Designing a minibinder against cobalt-precorrin 5A hydrolase

The target is cobalt-precorrin 5A hydrolase/precorrin-3B C17-methyltransferase from Gammaproteobacteria, possibly just one domain of it.

Target sequence: MKKDLTRCKGMPGVILGLGCRPGIPVAALERALGEGLTRVGLGPEAVQGVATIDRRGEEAGIQDLCRGHAWPLWCYPAQVLARVPVPHPSAALRRRLGTGSVAAAAALLAAGAPVRDLLLERHVYRDGEGQVVVAVARLPDMGAG

Starting binder: SRKEKFAEKALKIFEKFGLGPFKERLKRYVEKGKMSIKNVLKNIEENLKNDFPLFTEEQKKELRELIKEFE

Modelled complex:
Amino acid sequence: MKKDLTRCKGMPGVILGLGCRPGIPVAALERALGEGLTRVGLGPEAVQGVATIDRRGEEAGIQDLCRGHAWPLWCYPAQVLARVPVPHPSAALRRRLGTGSVAAAAALLAAGAPVRDLLLERHVYRDGEGQVVVAVARLPDMGAG
Amino acid sequence: SRKEKFAEKALKIFEKFGLGPFKERLKRYVEKGKMSIKNVLKNIEENLKNDFPLFTEEQKKELRELIKEFE
């Protein structure tokens, strides 16, 4: 757990990494991230941006999510994500997308954070609209104090 | 000032190499008057040690030169 998140006076926060199927509605993304943030003791106010794979960056749901929260969105090609070390890469995902991780790898990469700052590697949300994977990476502190 | 000189150089490097997340974070700390050279350098050093896939050899060289100048 990030000891000084609240004591850093709102500067350090987290990056959300998202993985999902095409066509996921924003409501499913909102529920997924809410569950993921709750699991690490955080609310949406701690989020400073969203990261995902290039092919999901144009999804209406992800665009609506980021616009509604005023969160910047960073997207990465699969070959870049494949180079990011994660604790539990998926061989099945690597065969399907060319990377063993989307959510965790994207979160770490956008945060510029080592694996030890991966607060949540993989929270899976499922409902009738589809599946969302959420990861949470802690941002390093750049501030005085 | 040293903080202003550092911020100017670091932001130029992040912009030059398309390091958007680093650039946006640093800008926020600078705008709020909370930037620490020591902690920014520590963050850069951690990323260099992790051999992140976003850093080319040219980028690593410039980041190491920035560290050396302001350490």

All structures and outcomes here are computed rather than measured, so real binding may differ.

1. Binder M35 sits in a loop and only grazes target M142. Is M35K predicted to enhance binding? No, it greatly reduces it. The variant finds no reliable placement on the target, and the starting design stays. A charge may be poorly tolerated here, though so slight a contact explains little.

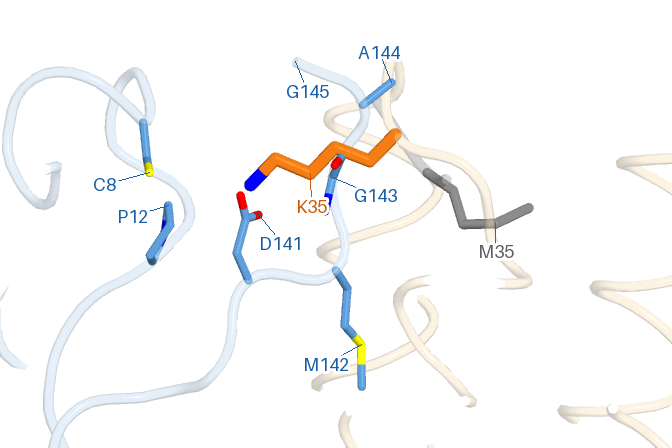
M35K overlaid on the earlier pose near target D141 to G145, with the old side chain gray, the new one orange and target residues blue. These views use one predicted model apiece and draw its polar contacts as dashes; the text follows the consensus of the predictions, so the two can differ.

2. In F14Y/N43H/F52Y/I67V, binder N43 starts against target P140 and F52 against target A113, while F14 and I67 make no lasting contact. Which is predicted to bind more tightly, this variant or the starting design? The variant, and all four replacements are carried forward. H43 and Y52 hydrogen-bond to the target backbone at G112 and L109, respectively, and H43 adds packing on target M142. Rings that both pack and donate hydrogen bonds plausibly suit this exposed backbone, but no single replacement can be credited.

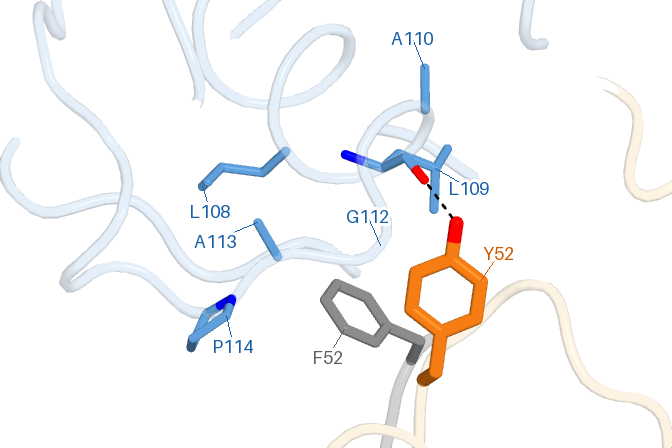
F52Y beside target L109, G112 and A113.

3. R28F/Y29F/N50A/Y52V alters binder R28, which hydrogen-bonds to target Q48; Y29, which contacts target M11 and D141 to G143; N50, which brushes target P114; and Y52, bonded to target L109. Is the binder expected to attach better afterward? No, far less well, with no dependable pose. Removing several hydrogen-bonding groups at once is a likely cause.

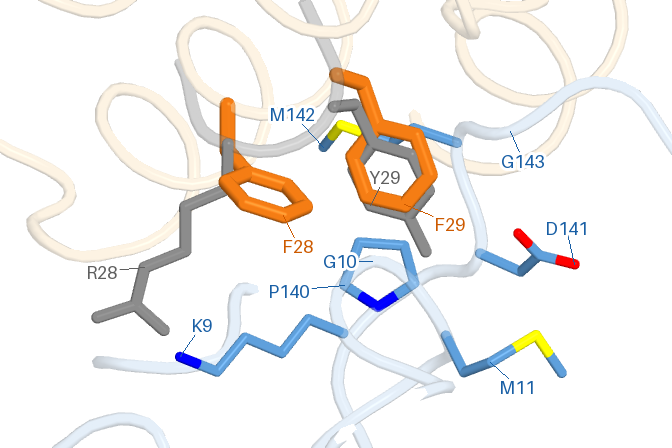
Y29F and R28F near target M11, D141 and M142.

4. Binder R28 meets target M11 and Q48, K34 and S36 pair backbone to backbone with target A144 and M142, and L54 rests on target Y76 and L109. Will R28L/K34I/S36A/L54I let the model engage the target more strongly? No, much less strongly, and no convincing complex forms. Losing the arginine's hydrogen bond or reshaping either loop could be responsible.

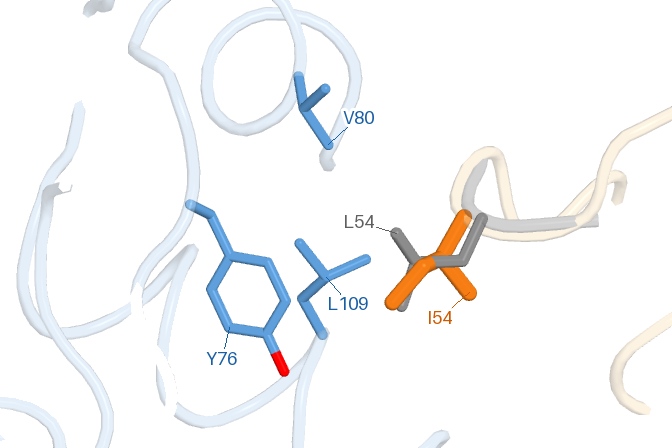
L54I overlaid on the earlier pose beside target Y76, V80 and L109.

5. Binder E24 and M35 touch the target lightly, Y29 hydrogen-bonds to target D141, and E46 forms a salt bridge with target R116. Is E24I/Y29L/M35V/E46K predicted to be favorable or unfavorable? Unfavorable. I24 packs on target P72 and W74, but L29 and V35 make no steady contact, and binder S36 loses its backbone bond. K46 puts a positive charge near target R116, so repulsion may contribute.

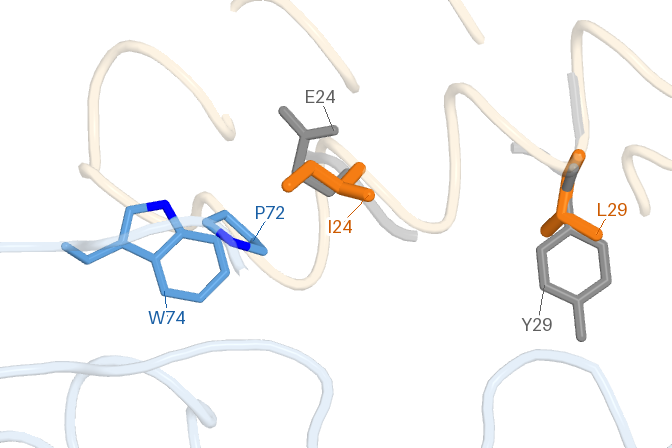
Y29L and E24I, with the old binder overlaid on the new pose and target P72 and W74 drawn.

6. Binder Y29, on helix 2, hydrogen-bonds to target D141 and the backbone of M11 and M142. Does Y29F alone enhance predicted binding? No, it reduces it. The ring still packs on target M11, M142 and G143, but the hydrogen bonds vanish. This suggests that an aromatic ring here benefits from a hydroxyl able to reach its polar neighbors.

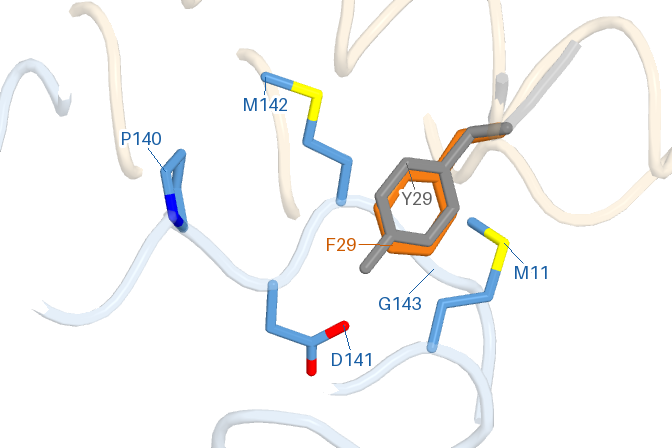
Y29F among target M11, D141, M142 and G143.

7. Binder M35 skims target M142 and A144. Which should bind more tightly in the model, M35L or the best design so far? The best design so far. Leucine makes the same faint contacts, while farther away binder Y52 stops packing on target L109 and P53 loses its bond to target R83. The local contacts do not explain the decline; perhaps methionine helps shape the loop.

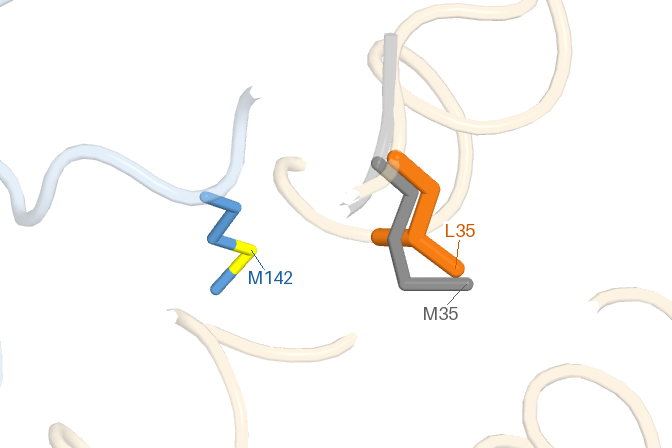
M35L near target M142.

8. Binder P53 lies in a loop against target R83 and L109, with its backbone hydrogen-bonded to R83. After P53Q, is the binder predicted to attach better? No, less well. Q53 packs on target G112 instead, and neighboring Y52 loses its bond to the target L109 backbone. Proline's rigidity probably holds this loop in position.

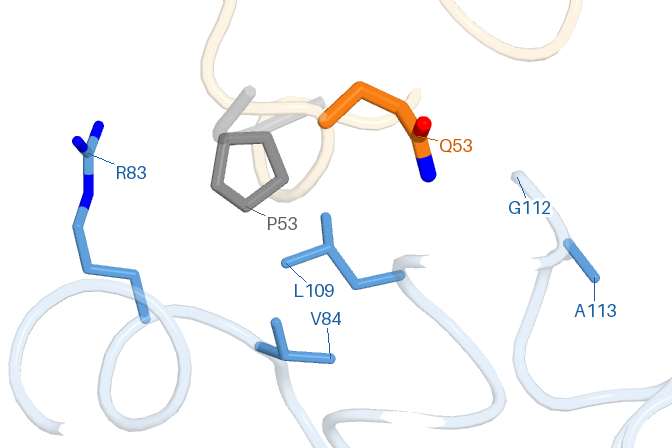
P53Q near target R83, L109 and G112.

9. Binder Q59, on helix 4, has no lasting contact with the target. Is Q59A expected to let the binder engage more strongly? Yes, much more strongly, and it is carried forward. A59 makes no steady contact either, but binder L54 gains packing on target V80, while two other contacts lapse. Alanine favors helices and may settle the adjoining loop, though the contacts hardly account for so large a gain.

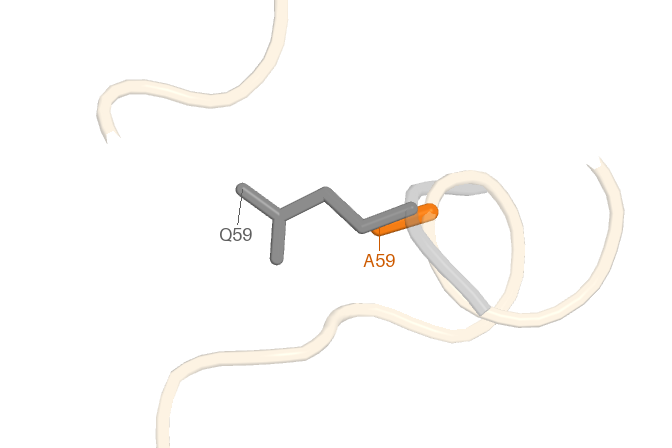
Q59A, with no target residue close enough to be drawn.

10. Binder K34 pairs its backbone with that of target A144. Is K34L favorable or unfavorable for predicted binding? Neither; it looks neutral and is not kept. L34 makes the same hydrogen bond, which presumably depends little on the side chain.

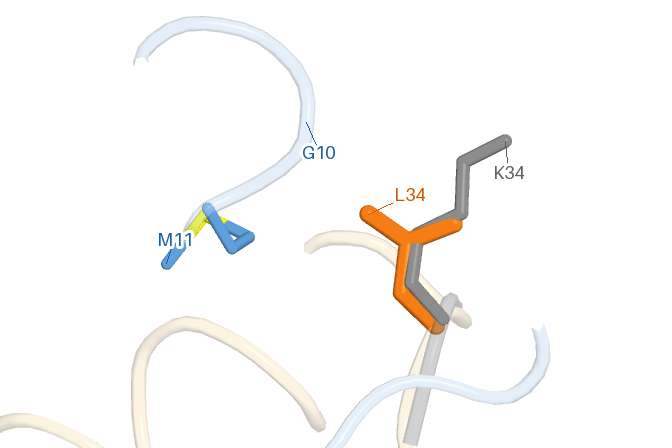
K34L near target G10 and M11.

11. Binder Y52 packs on target L109 and hydrogen-bonds to its backbone. Is Y52D expected to enhance binding? No, it reduces it sharply. D52 scarcely reaches target L109 and G112, and binder H43 loses its bond to G112. Short, negatively charged aspartate can neither cover a leucine nor donate a hydrogen bond to a backbone carbonyl, which likely explains the loss.

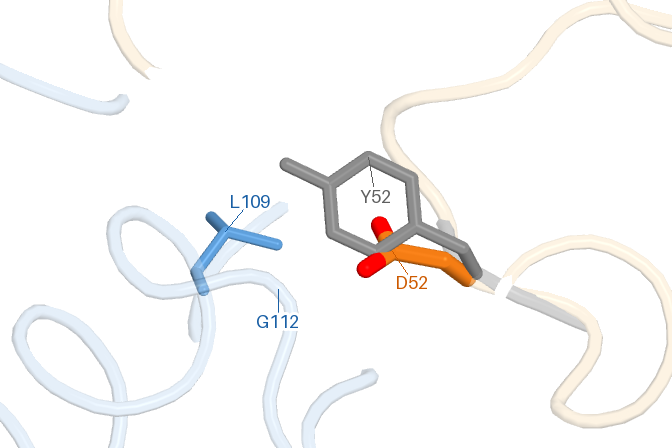
Y52D beside target L109 and G112.

12. Binder Y29 packs on target M11, M142 and G143 and hydrogen-bonds to D141 and the M142 backbone. Which has the tighter predicted binding, Y29L or the best design so far? Neither; they look equivalent, and tyrosine stays. L29 retains only the packing on M142 and G143, so the hydrogen bonds appear dispensable here. The contacts do not show why leucine is tolerated when phenylalanine was not, though the binder has since gained Q59A.

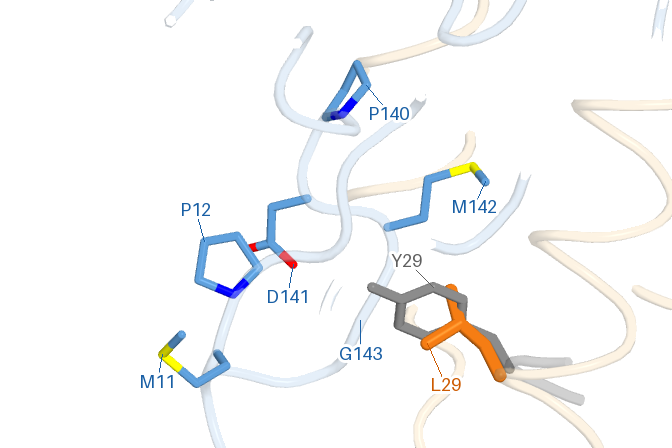
Y29L among target M11, D141, M142 and G143.

13. Binder P21 rests on target W74 and A110, R28 bonds to target Q48, M35 grazes target M142, and Y52 bonds to target L109. Does the modelled binder attach better after P21D/R28V/M35F/Y52F? No, far less well. D21 loses A110, V28 loses steady contact, F35 remains peripheral, and F52 packs without a hydrogen bond. The missing bonds and a charge beside a nonpolar patch may all contribute.

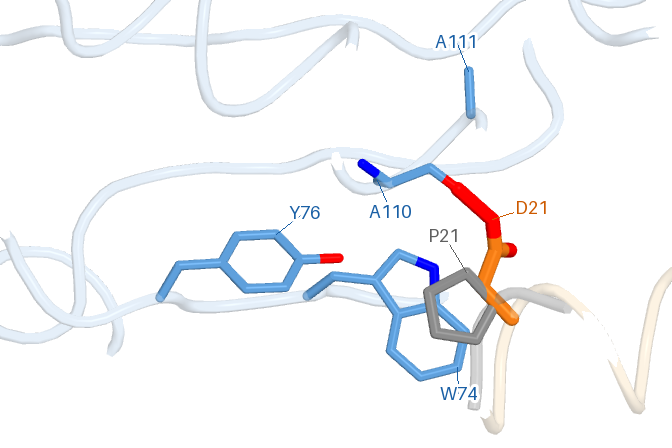
P21D near target W74 and A110.

14. P21M/Y29R/S36F/Y52M changes the binder residues lying against target W74, M11, the M142 to A144 stretch and L109, respectively. Will it give stronger predicted engagement? No, far weaker, with no credible pose. Phenylalanine may crowd the backbone pairing at binder position 36, and methionine cannot reproduce the Y52 hydrogen bond, but their effects cannot be separated from the rest.

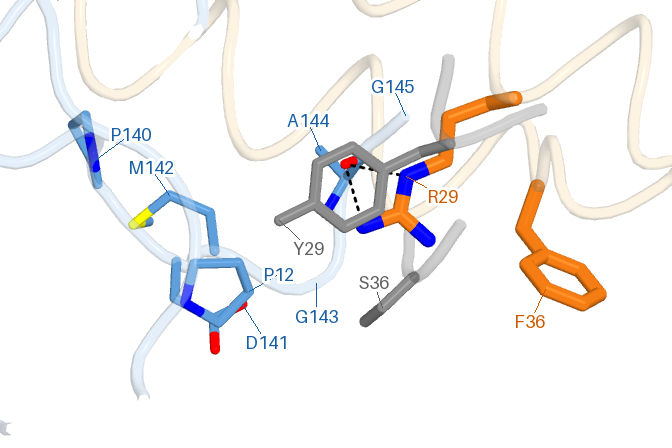
Y29R and S36F near target D141 to A144.

15. Binder Y29, N39 and H43 hydrogen-bond to target D141, G143 and G112, respectively, and E46 pairs with target R116. Is Y29F/N39E/H43L/E46R favorable or unfavorable in the prediction? Strongly unfavorable; the binder has no reliable placement. The likely cause is the combined removal of hydrogen-bond donors and reversal of the charge facing R116.

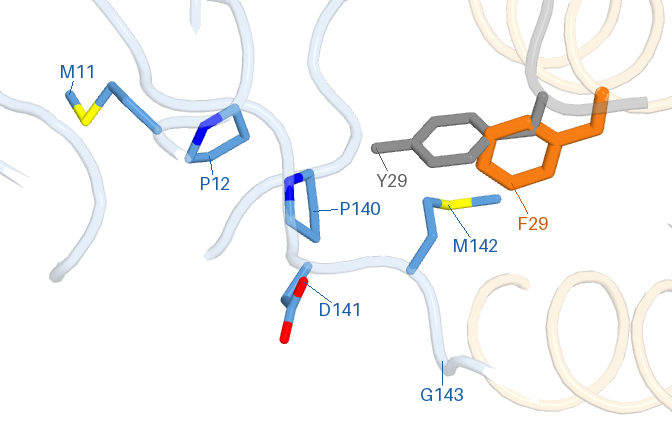
Y29F near target M11, D141 and M142.

16. Binder P21, on helix 2, packs on target W74 and A110. Does P21M alone enhance computed binding? No, binding is essentially unaltered, and proline stays. M21 covers the same two residues, suggesting that either nonpolar side chain serves, and that this replacement alone does not explain trial 14.

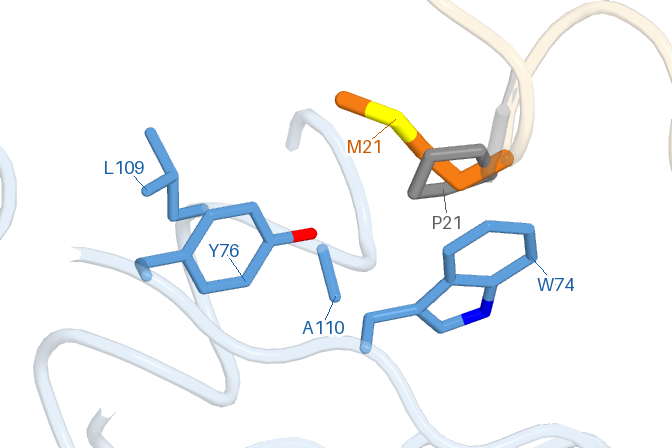
P21M beside target W74 and A110.

17. Binder P21 touches target W74 and A110, K32 touches target M11, K34 bonds to target A144, and L54 nestles against target Y76, V80 and L109. Which is predicted to bind more tightly, P21D/K32D/K34S/L54F or the best design so far? The best design so far, by a wide margin. The variant yields no trustworthy pose. Aspartates facing nonpolar residues and a bulkier ring at position 54 are possible reasons.

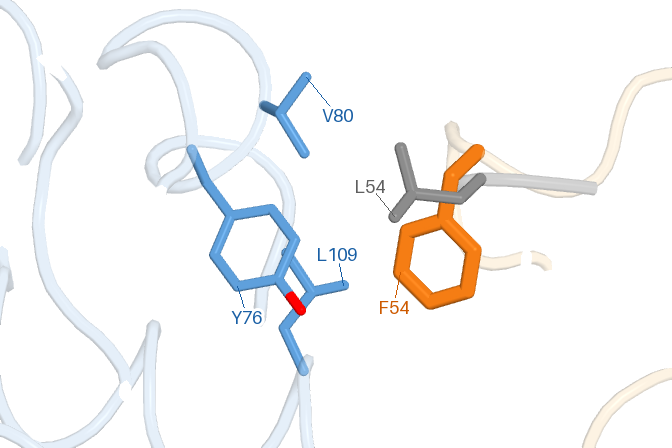
L54F overlaid on the earlier pose beside target Y76, V80 and L109.

The best design overall comes from trial 9 and carries F14Y/N43H/F52Y/Q59A/I67V. It has a confidently modelled interface and is predicted to bind far better than the start.

Final binder: SRKEKFAEKALKIYEKFGLGPFKERLKRYVEKGKMSIKNVLKHIEENLKNDYPLFTEEAKKELRELVKEFE

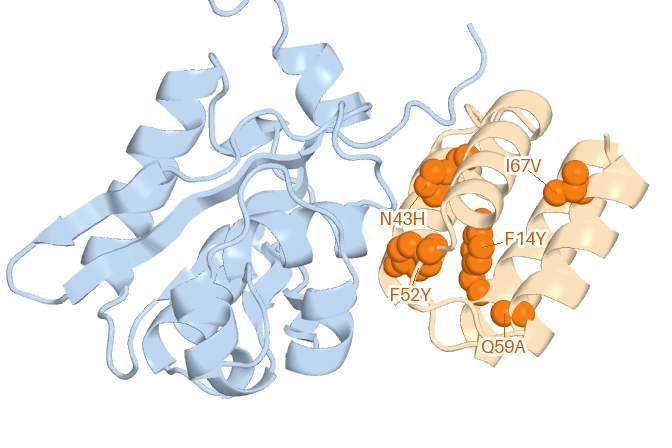
The final complex, with the target pale blue, the binder pale orange and side chains that differ from the start shown as orange spheres.

The predictions favor a binder that combines nonpolar packing with hydrogen bonds to this target's exposed backbone. Around target L109 and G112, they favor hydrogen-bonding rings at binder positions 43 and 52, followed by rigid P53 and by L54 against target Y76, V80 and L109. Along target P140 to A144, the interface rests on binder R25, Y29, N39 and V40 and the backbone of K34 and S36. Leucine is tolerated at 29 or 34, and proline or methionine suits position 21 against target W74. Away from the contacts, methionine at 35 and alanine at 59 are preferred.

The predictions argue against aspartate at binder position 52, glutamine at 53, phenylalanine at 29, and lysine or leucine at 35. They also lean toward keeping binder R28 for target Q48, a small residue at 36 and an acidic residue at 46 facing target R116, and toward avoiding aspartate at 21, although those positions showed losses only when several replacements came together.